Client: The target is 5-carboxymethyl-2-hydroxymuconate isomerase: MPHFVIDCSENVIRLKSADDIMQEIYHTALATTLFVPTDIKVRIHPFSYYNNGNSSDDFIHVFAYILEGRNNDQKAGLSKAIVSKLNEILPEVPIISINIMDFEKASYVNKAMV

The starting minibinder is: SPYEGLTYAQLLERVGQIGWRLRQALEEGSPEAEALLRELRAAKPALNKSRDRIPRRFLQELIDEAEAAIAARQ

A model of the two together, with the target as the first chain:
Amino acid sequence: MPHFVIDCSENVIRLKSADDIMQEIYHTALATTLFVPTDIKVRIHPFSYYNNGNSSDDFIHVFAYILEGRNNDQKAGLSKAIVSKLNEILPEVPIISINIMDFEKASYVNKAMV
Amino acid sequence: SPYEGLTYAQLLERVGQIGWRLRQALEEGSPEAEALLRELRAAKPALNKSRDRIPRRFLQELIDEAEAAIAARQ
Repeated sequence: MPHFVIDCSENVIRLKSADDIMQEIYHTALATTLFVPTDIKVRIHPFSYYNNGNSSDDFIHVFAYILEGRNNDQKAGLSKAIVSKLNEILPEVPIISINIMDFEKASYVNKAMV
Repeated sequence: SPYEGLTYAQLLERVGQIGWRLRQALEEGSPEAEALLRELRAAKPALNKSRDRIPRRFLQELIDEAEAAIAARQ
């Protein structure tokens, strides 16, 4: 039940539309074959106000929340693929990063489970 | 070809779904893994038409992993 939450500077979605960025992330996550396609959720939050080491440099950061059970190689492959894709489509953005956080199975619940 | 006439988005959707099922079949030791692997191999020509290297790399990695796992069963 993966969630990909994209934080970025507002200028990023002027360089490439929010819909295009979200679709590229969706397709990259899909390509890993780690997730049921219909479970992949992507959303983007542009920031008007931010400070990056006392600069206004453009940035993208992806928080990837995934259910536990993948190994470190699978997670690293996902991380590298997403950053590589973002660098390919937005090469002018100097700050691109991702982290992956596991959801515990025991405490994760969705609507279908109740 | 079961992939003929698909848009790129539809191709990625189909390949992703089959690939996820193949990973499950490999973990379970299911005989379905060989049929799923054949379906994925058949996607390579269609996927190779794209300049997008990321899904091609993941597809090849999964094919290699599946071939090794299936060979190890014998």

Consultant: All structures and outcomes here are computed predictions, not laboratory measurements.

Client: Should I expect the binder mutation W20Y to leave binding intact, or change it?

Consultant: It is predicted to leave it intact. On the binder's first helix, tyrosine covers target F35 and V36 as tryptophan does, and adds L34. Either ring seems to suit this hydrophobic loop. The starting design stays.

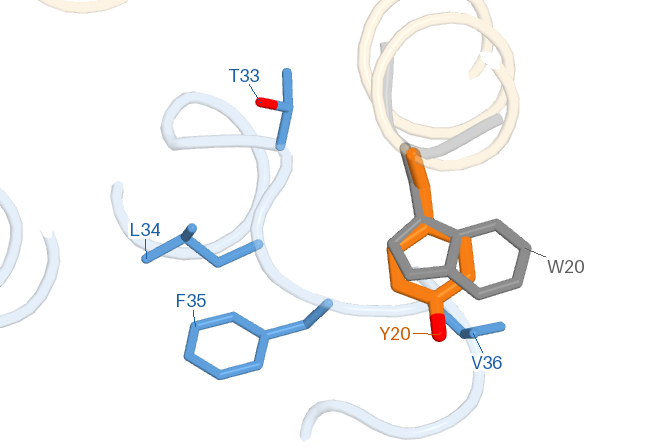
W20Y near target T33, L34, F35 and V36, with the old side chain gray, the new orange and target residues blue. Only one of the repeated predictions is pictured each time, with dashes for its possible hydrogen bonds; a bond that most other predictions lack is treated as absent in the text.

Client: How do F58L and L59I look for binding?

Consultant: Promising: predicted binding improves. On the third helix, L58 keeps phenylalanine's contacts with target A31, T32 and A81, while I59 newly grazes A31 and T33. Binder E13 loses its hydrogen bond to target Y26, and binder I54 its contact with A81. The helix may seat better, though neither mutation can take sole credit. Both carry forward.

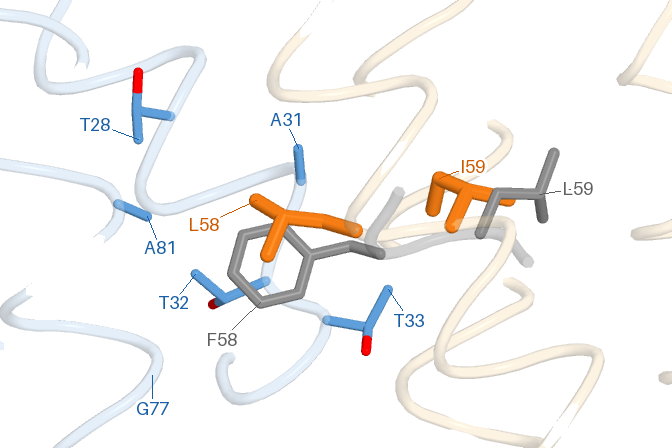
F58L and L59I near target T28, A31, T32, T33 and A81.

Client: Do L12V and W20F favour or disfavour binding?

Consultant: They disfavour it in the model, and are dropped. On the first helix, V12 still meets target H27, and F20 adds target L34 to F35 and V36. These contacts don't explain the decline.

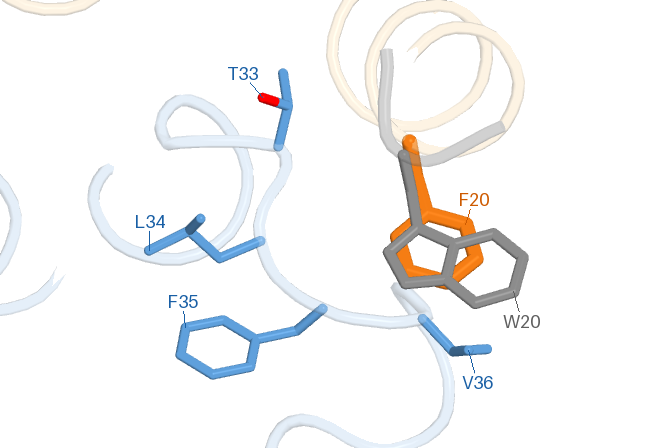
W20F beside target T33, L34, F35 and V36.

Client: What's the likely effect of I54V?

Consultant: A large predicted loss, so I54 stays. This third-helix residue rests against target S84 and K85, whereas valine meets A81 and K85. Losing just one carbon may spoil a close fit against the target helix.

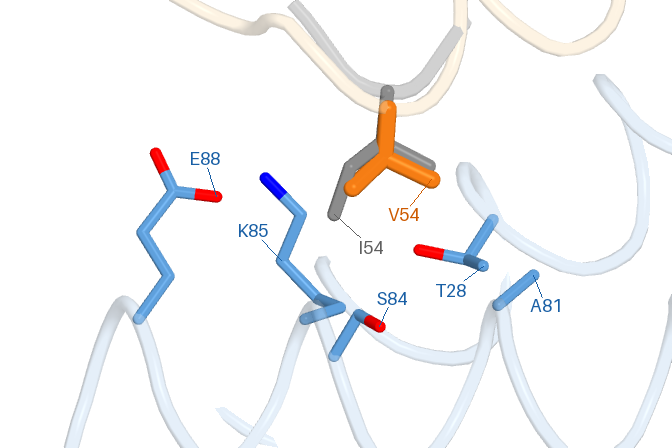
I54V near target A81, S84 and K85.

Client: Is binding preserved, improved, or reduced following E13F?

Consultant: Improved, by prediction. The first-helix glutamate lies against target L30, while phenylalanine reaches P37 and T38. Aromatic rings often stack well on proline, which may explain the gain. F13 joins the best design so far.

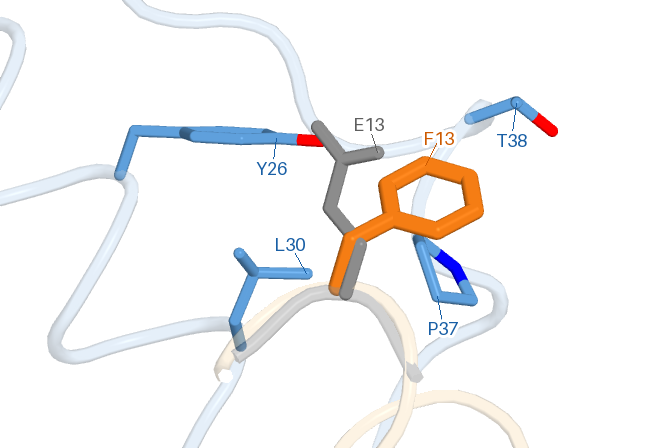
E13F near target Y26, L30, P37 and T38.

Client: If a design with Y8D and R23Q were made, would it lose grip?

Consultant: Yes, its modelled grip loosens greatly, so neither first-helix mutation is kept. D8 gives up a faint contact with target H27. Binder R23 hydrogen-bonds to target T33 and the T32 backbone and leans on L34; the shorter glutamine only brushes T33. Those lost bonds may outweigh binder I59's closer contact with target A31, but Y8D could contribute.

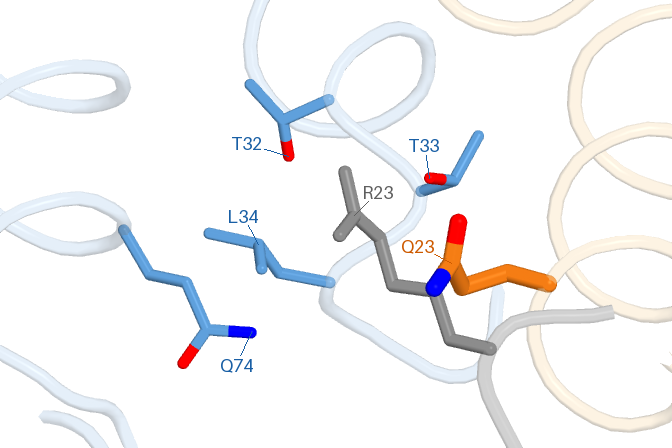
R23Q beside target T32, T33, L34 and Q74.

Client: Should I expect A9S with I59V to change binding?

Consultant: No, expect it to stay about the same. First-helix S9 turns a glancing contact with target H27 into a hydrogen bond, while V59 loses isoleucine's light touch on target A31 and T33. The effects may cancel, or both be small. This design is set aside.

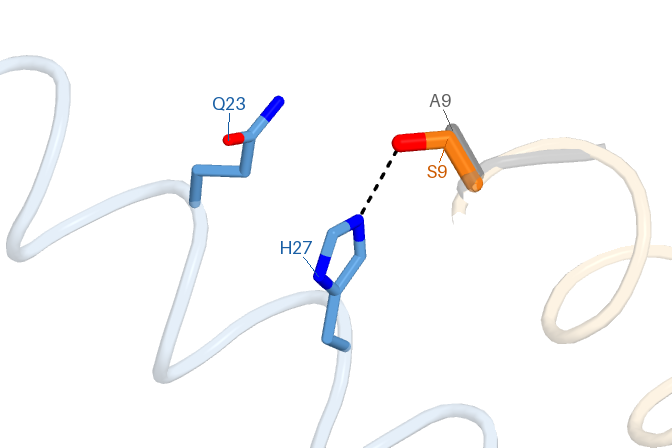
A9S beside target Q23 and H27.

Client: How do F13Y and W20Y look?

Consultant: Unremarkable, with predicted binding unchanged. Y13 keeps target P37 but loses T38, and Y20 again adds target L34. Both sites remain covered by rings, which may be enough. The best design so far stands.

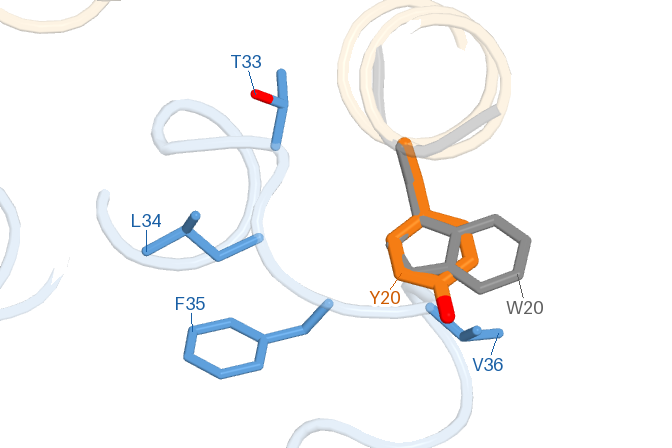
W20Y near target T33, L34, F35 and V36.

Client: Do Q17R and L62K favour or disfavour binding?

Consultant: Neither, in the model, and they aren't retained. First-helix R17 still meets target P37, and third-helix K62 still meets target T33, perhaps through their long carbon stems. Binder I59 settles against target A31, while binder L58 loses T32.

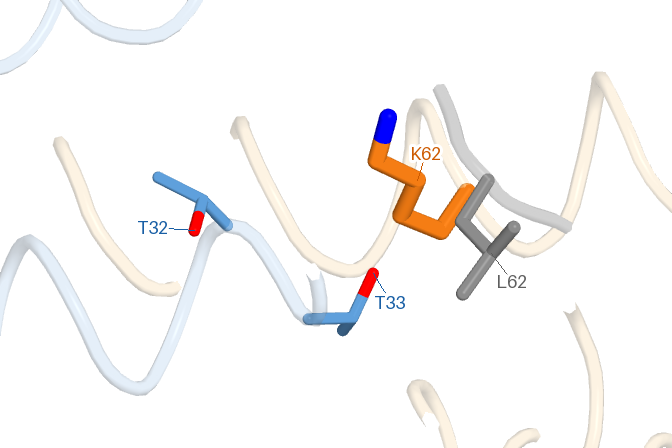
L62K beside target T32 and T33.

Client: What's the likely effect of L58K?

Consultant: No real change is predicted, so L58 remains. Lysine keeps target A31 and T32 but loses A81. Its stem probably substitutes for leucine while its charge reaches water.

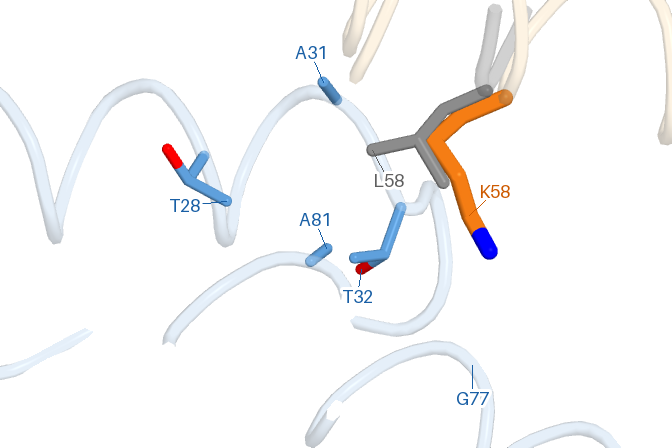
L58K near target A31, T32 and A81.

Client: Is binding preserved, improved, or reduced following R14A and P55V?

Consultant: Preserved, as computed. First-helix position 14 has no lasting target contact either way, and third-helix V55 meets target A31 as proline does. Binder R53 gains a salt bridge to target E88, and binder Y8 and I59 sit closer against target H27 and A31, without evident benefit. Neither mutation carries forward.

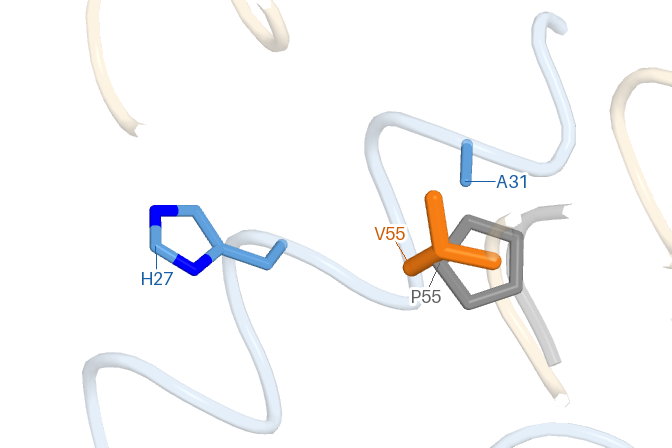
P55V beside target H27 and A31.

Client: Would a design with G16Q and I54R lose grip?

Consultant: Yes, its predicted grip loosens sharply, and it is discarded. No reliable bound arrangement emerges, so explanations are tentative. First-helix G16 skims target L30, T33, F35 and P37, perhaps leaving no room for glutamine. Arginine at 54 would bring positive charge beside target K85.

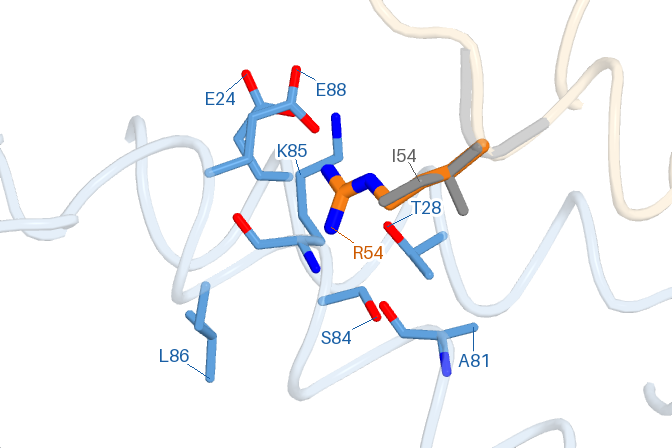
I54R overlaid on the earlier design's pose, near target A81, S84, K85 and E88.

Client: Should I expect R23Y with I54Y to leave binding intact, or change it?

Consultant: Expect a change, much for the worse. The binder's placement becomes uncertain. Y23 may forfeit arginine's hydrogen bonds to target T32 and T33, and Y54 may be too bulky against target S84 and K85. Neither is kept.

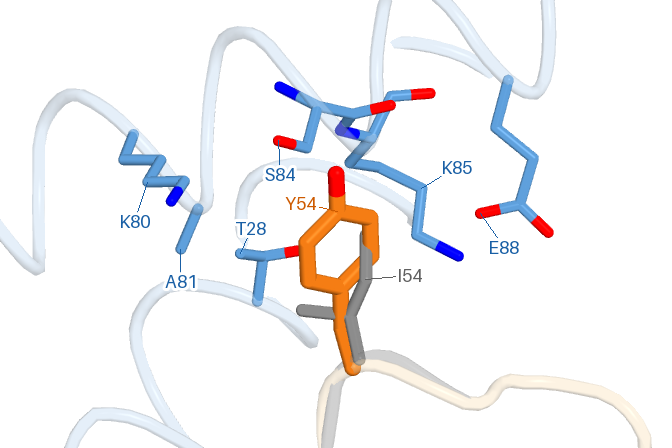
I54Y overlaid on the earlier design's pose, near target A81, S84 and K85.

Client: How do Y8V and D52K look for binding?

Consultant: Poor; predicted binding deteriorates severely, and both are dropped. The new contacts can't be assigned reliably. D52, in a binder loop, forms a salt bridge with target K85, which lysine could turn into repulsion. Y8 only grazes target H27, but its part isn't separable here.

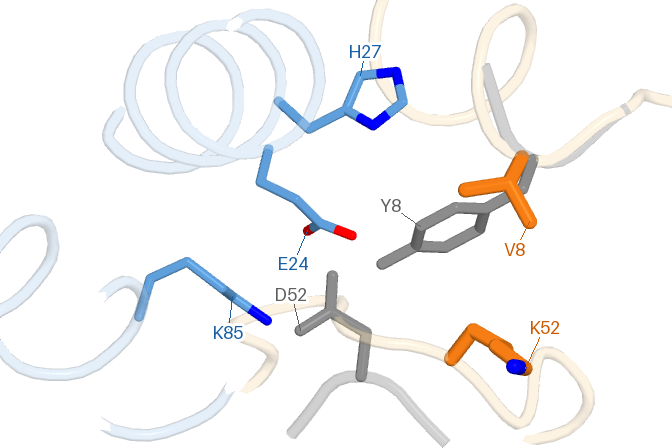
D52K and Y8V with target E24, H27 and K85.

Client: Does D52V alone favour or disfavour binding?

Consultant: It strongly disfavours predicted binding, so D52 stays. Valine makes no lasting target contact, although binder Y8 closes in on target H27. Aspartate's bridge to target K85 apparently outweighs any repulsion from the target's nearby E24 and E88.

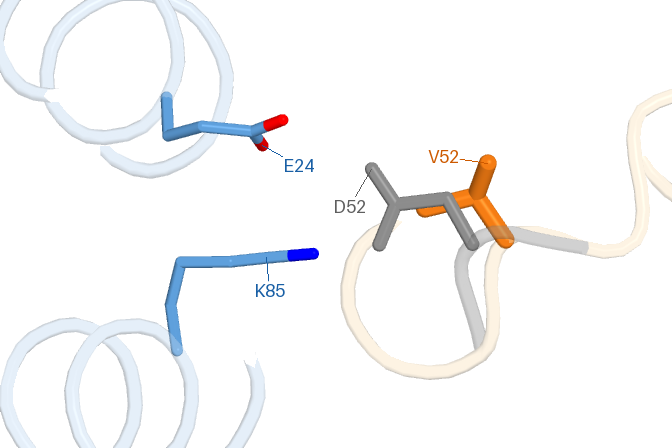
D52V near target E24 and K85.

Client: What's the likely effect of F13G?

Consultant: A large loss in modelled binding. The ring's packing against target P37 and T38 gives way to faint contacts with L30 and P37, and glycine may also destabilise the binder helix. F13 remains.

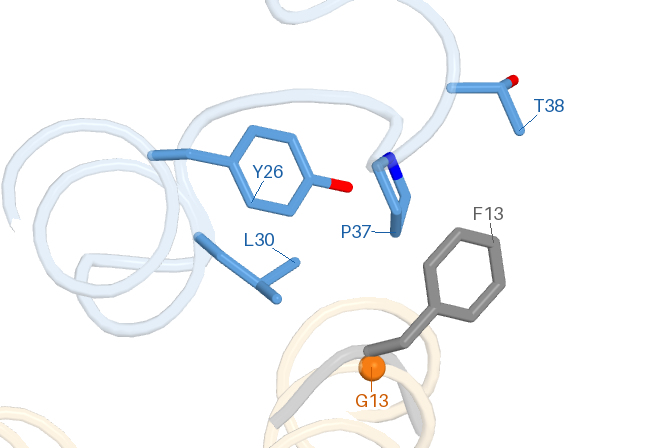
F13G near target Y26, L30, P37 and T38.

Client: Is binding preserved, improved, or reduced following L12Y and G19D?

Consultant: Greatly reduced, by prediction, with no dependable bound structure. On the first helix, L12 rests on target H27 and G19 just reaches target T33. A larger ring or an added charged side chain could crowd that face. Both mutations are left behind.

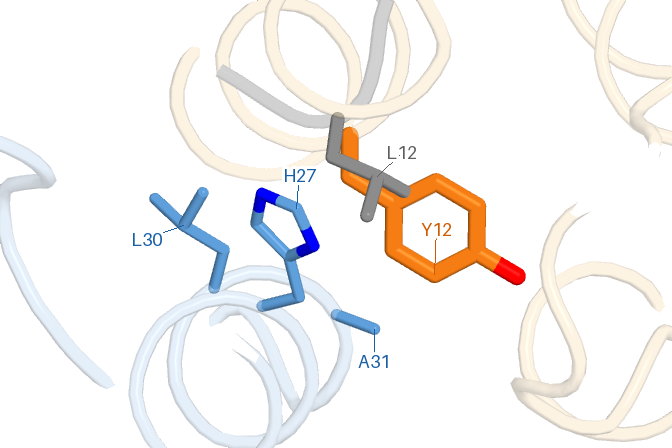
L12Y overlaid on the earlier design's pose, near target H27, L30 and A31.

Client: Would a design with A9S and W20Y lose grip?

Consultant: No, its grip is predicted to tighten, and both carry forward. S9 hydrogen-bonds to target H27, which alanine only brushes. Y20 adds target L34 to F35 and V36, and binder L12 gains target L30. Neither mutation brings a gain in its earlier designs, so they may help jointly, although the surrounding sequences also differ.

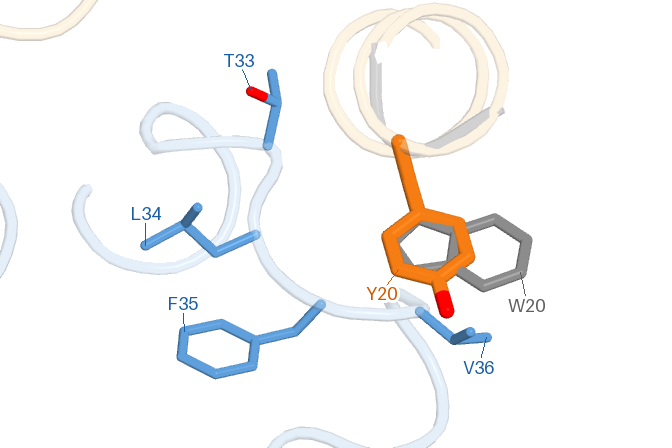
W20Y beside target T33, L34, F35 and V36.

Client: Which design is best overall?

Consultant: The one with A9S, E13F, W20Y, F58L and L59I, predicted to bind far better than the start, with a confidently modelled interface: SPYEGLTYSQLLFRVGQIGYRLRQALEEGSPEAEALLRELRAAKPALNKSRDRIPRRLIQELIDEAEAAIAARQ

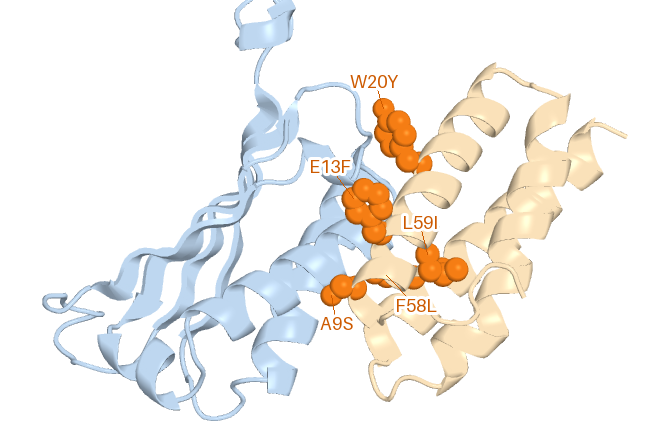
The final complex, target pale blue and binder pale orange, with side chains that differ from the start as orange spheres.

Client: What does this target want from a binder?

Consultant: On the binder's first helix, the predictions favour an aromatic ring at 13 against target P37, and Y20 over target L34 to V36, paired with S9 bonding to target H27. They also support keeping L12 against target H27 and L30, and R23 bonding to target T32 and T33.

Further along, they favour aspartate at binder 52 bridging to target K85, and isoleucine at 54 against target S84 and K85. Leucine at 58, alongside I59, suits target A31 and T32, though binder positions 58 and 62 tolerate lysine.

They argue against glycine at 13 and valine at 52 or 54. Less certainly, because the evidence comes from paired mutations, they discourage positive charge at 52, large side chains at 54, and replacing the glycines at 16 and 19, where the binder helix passes close to the target.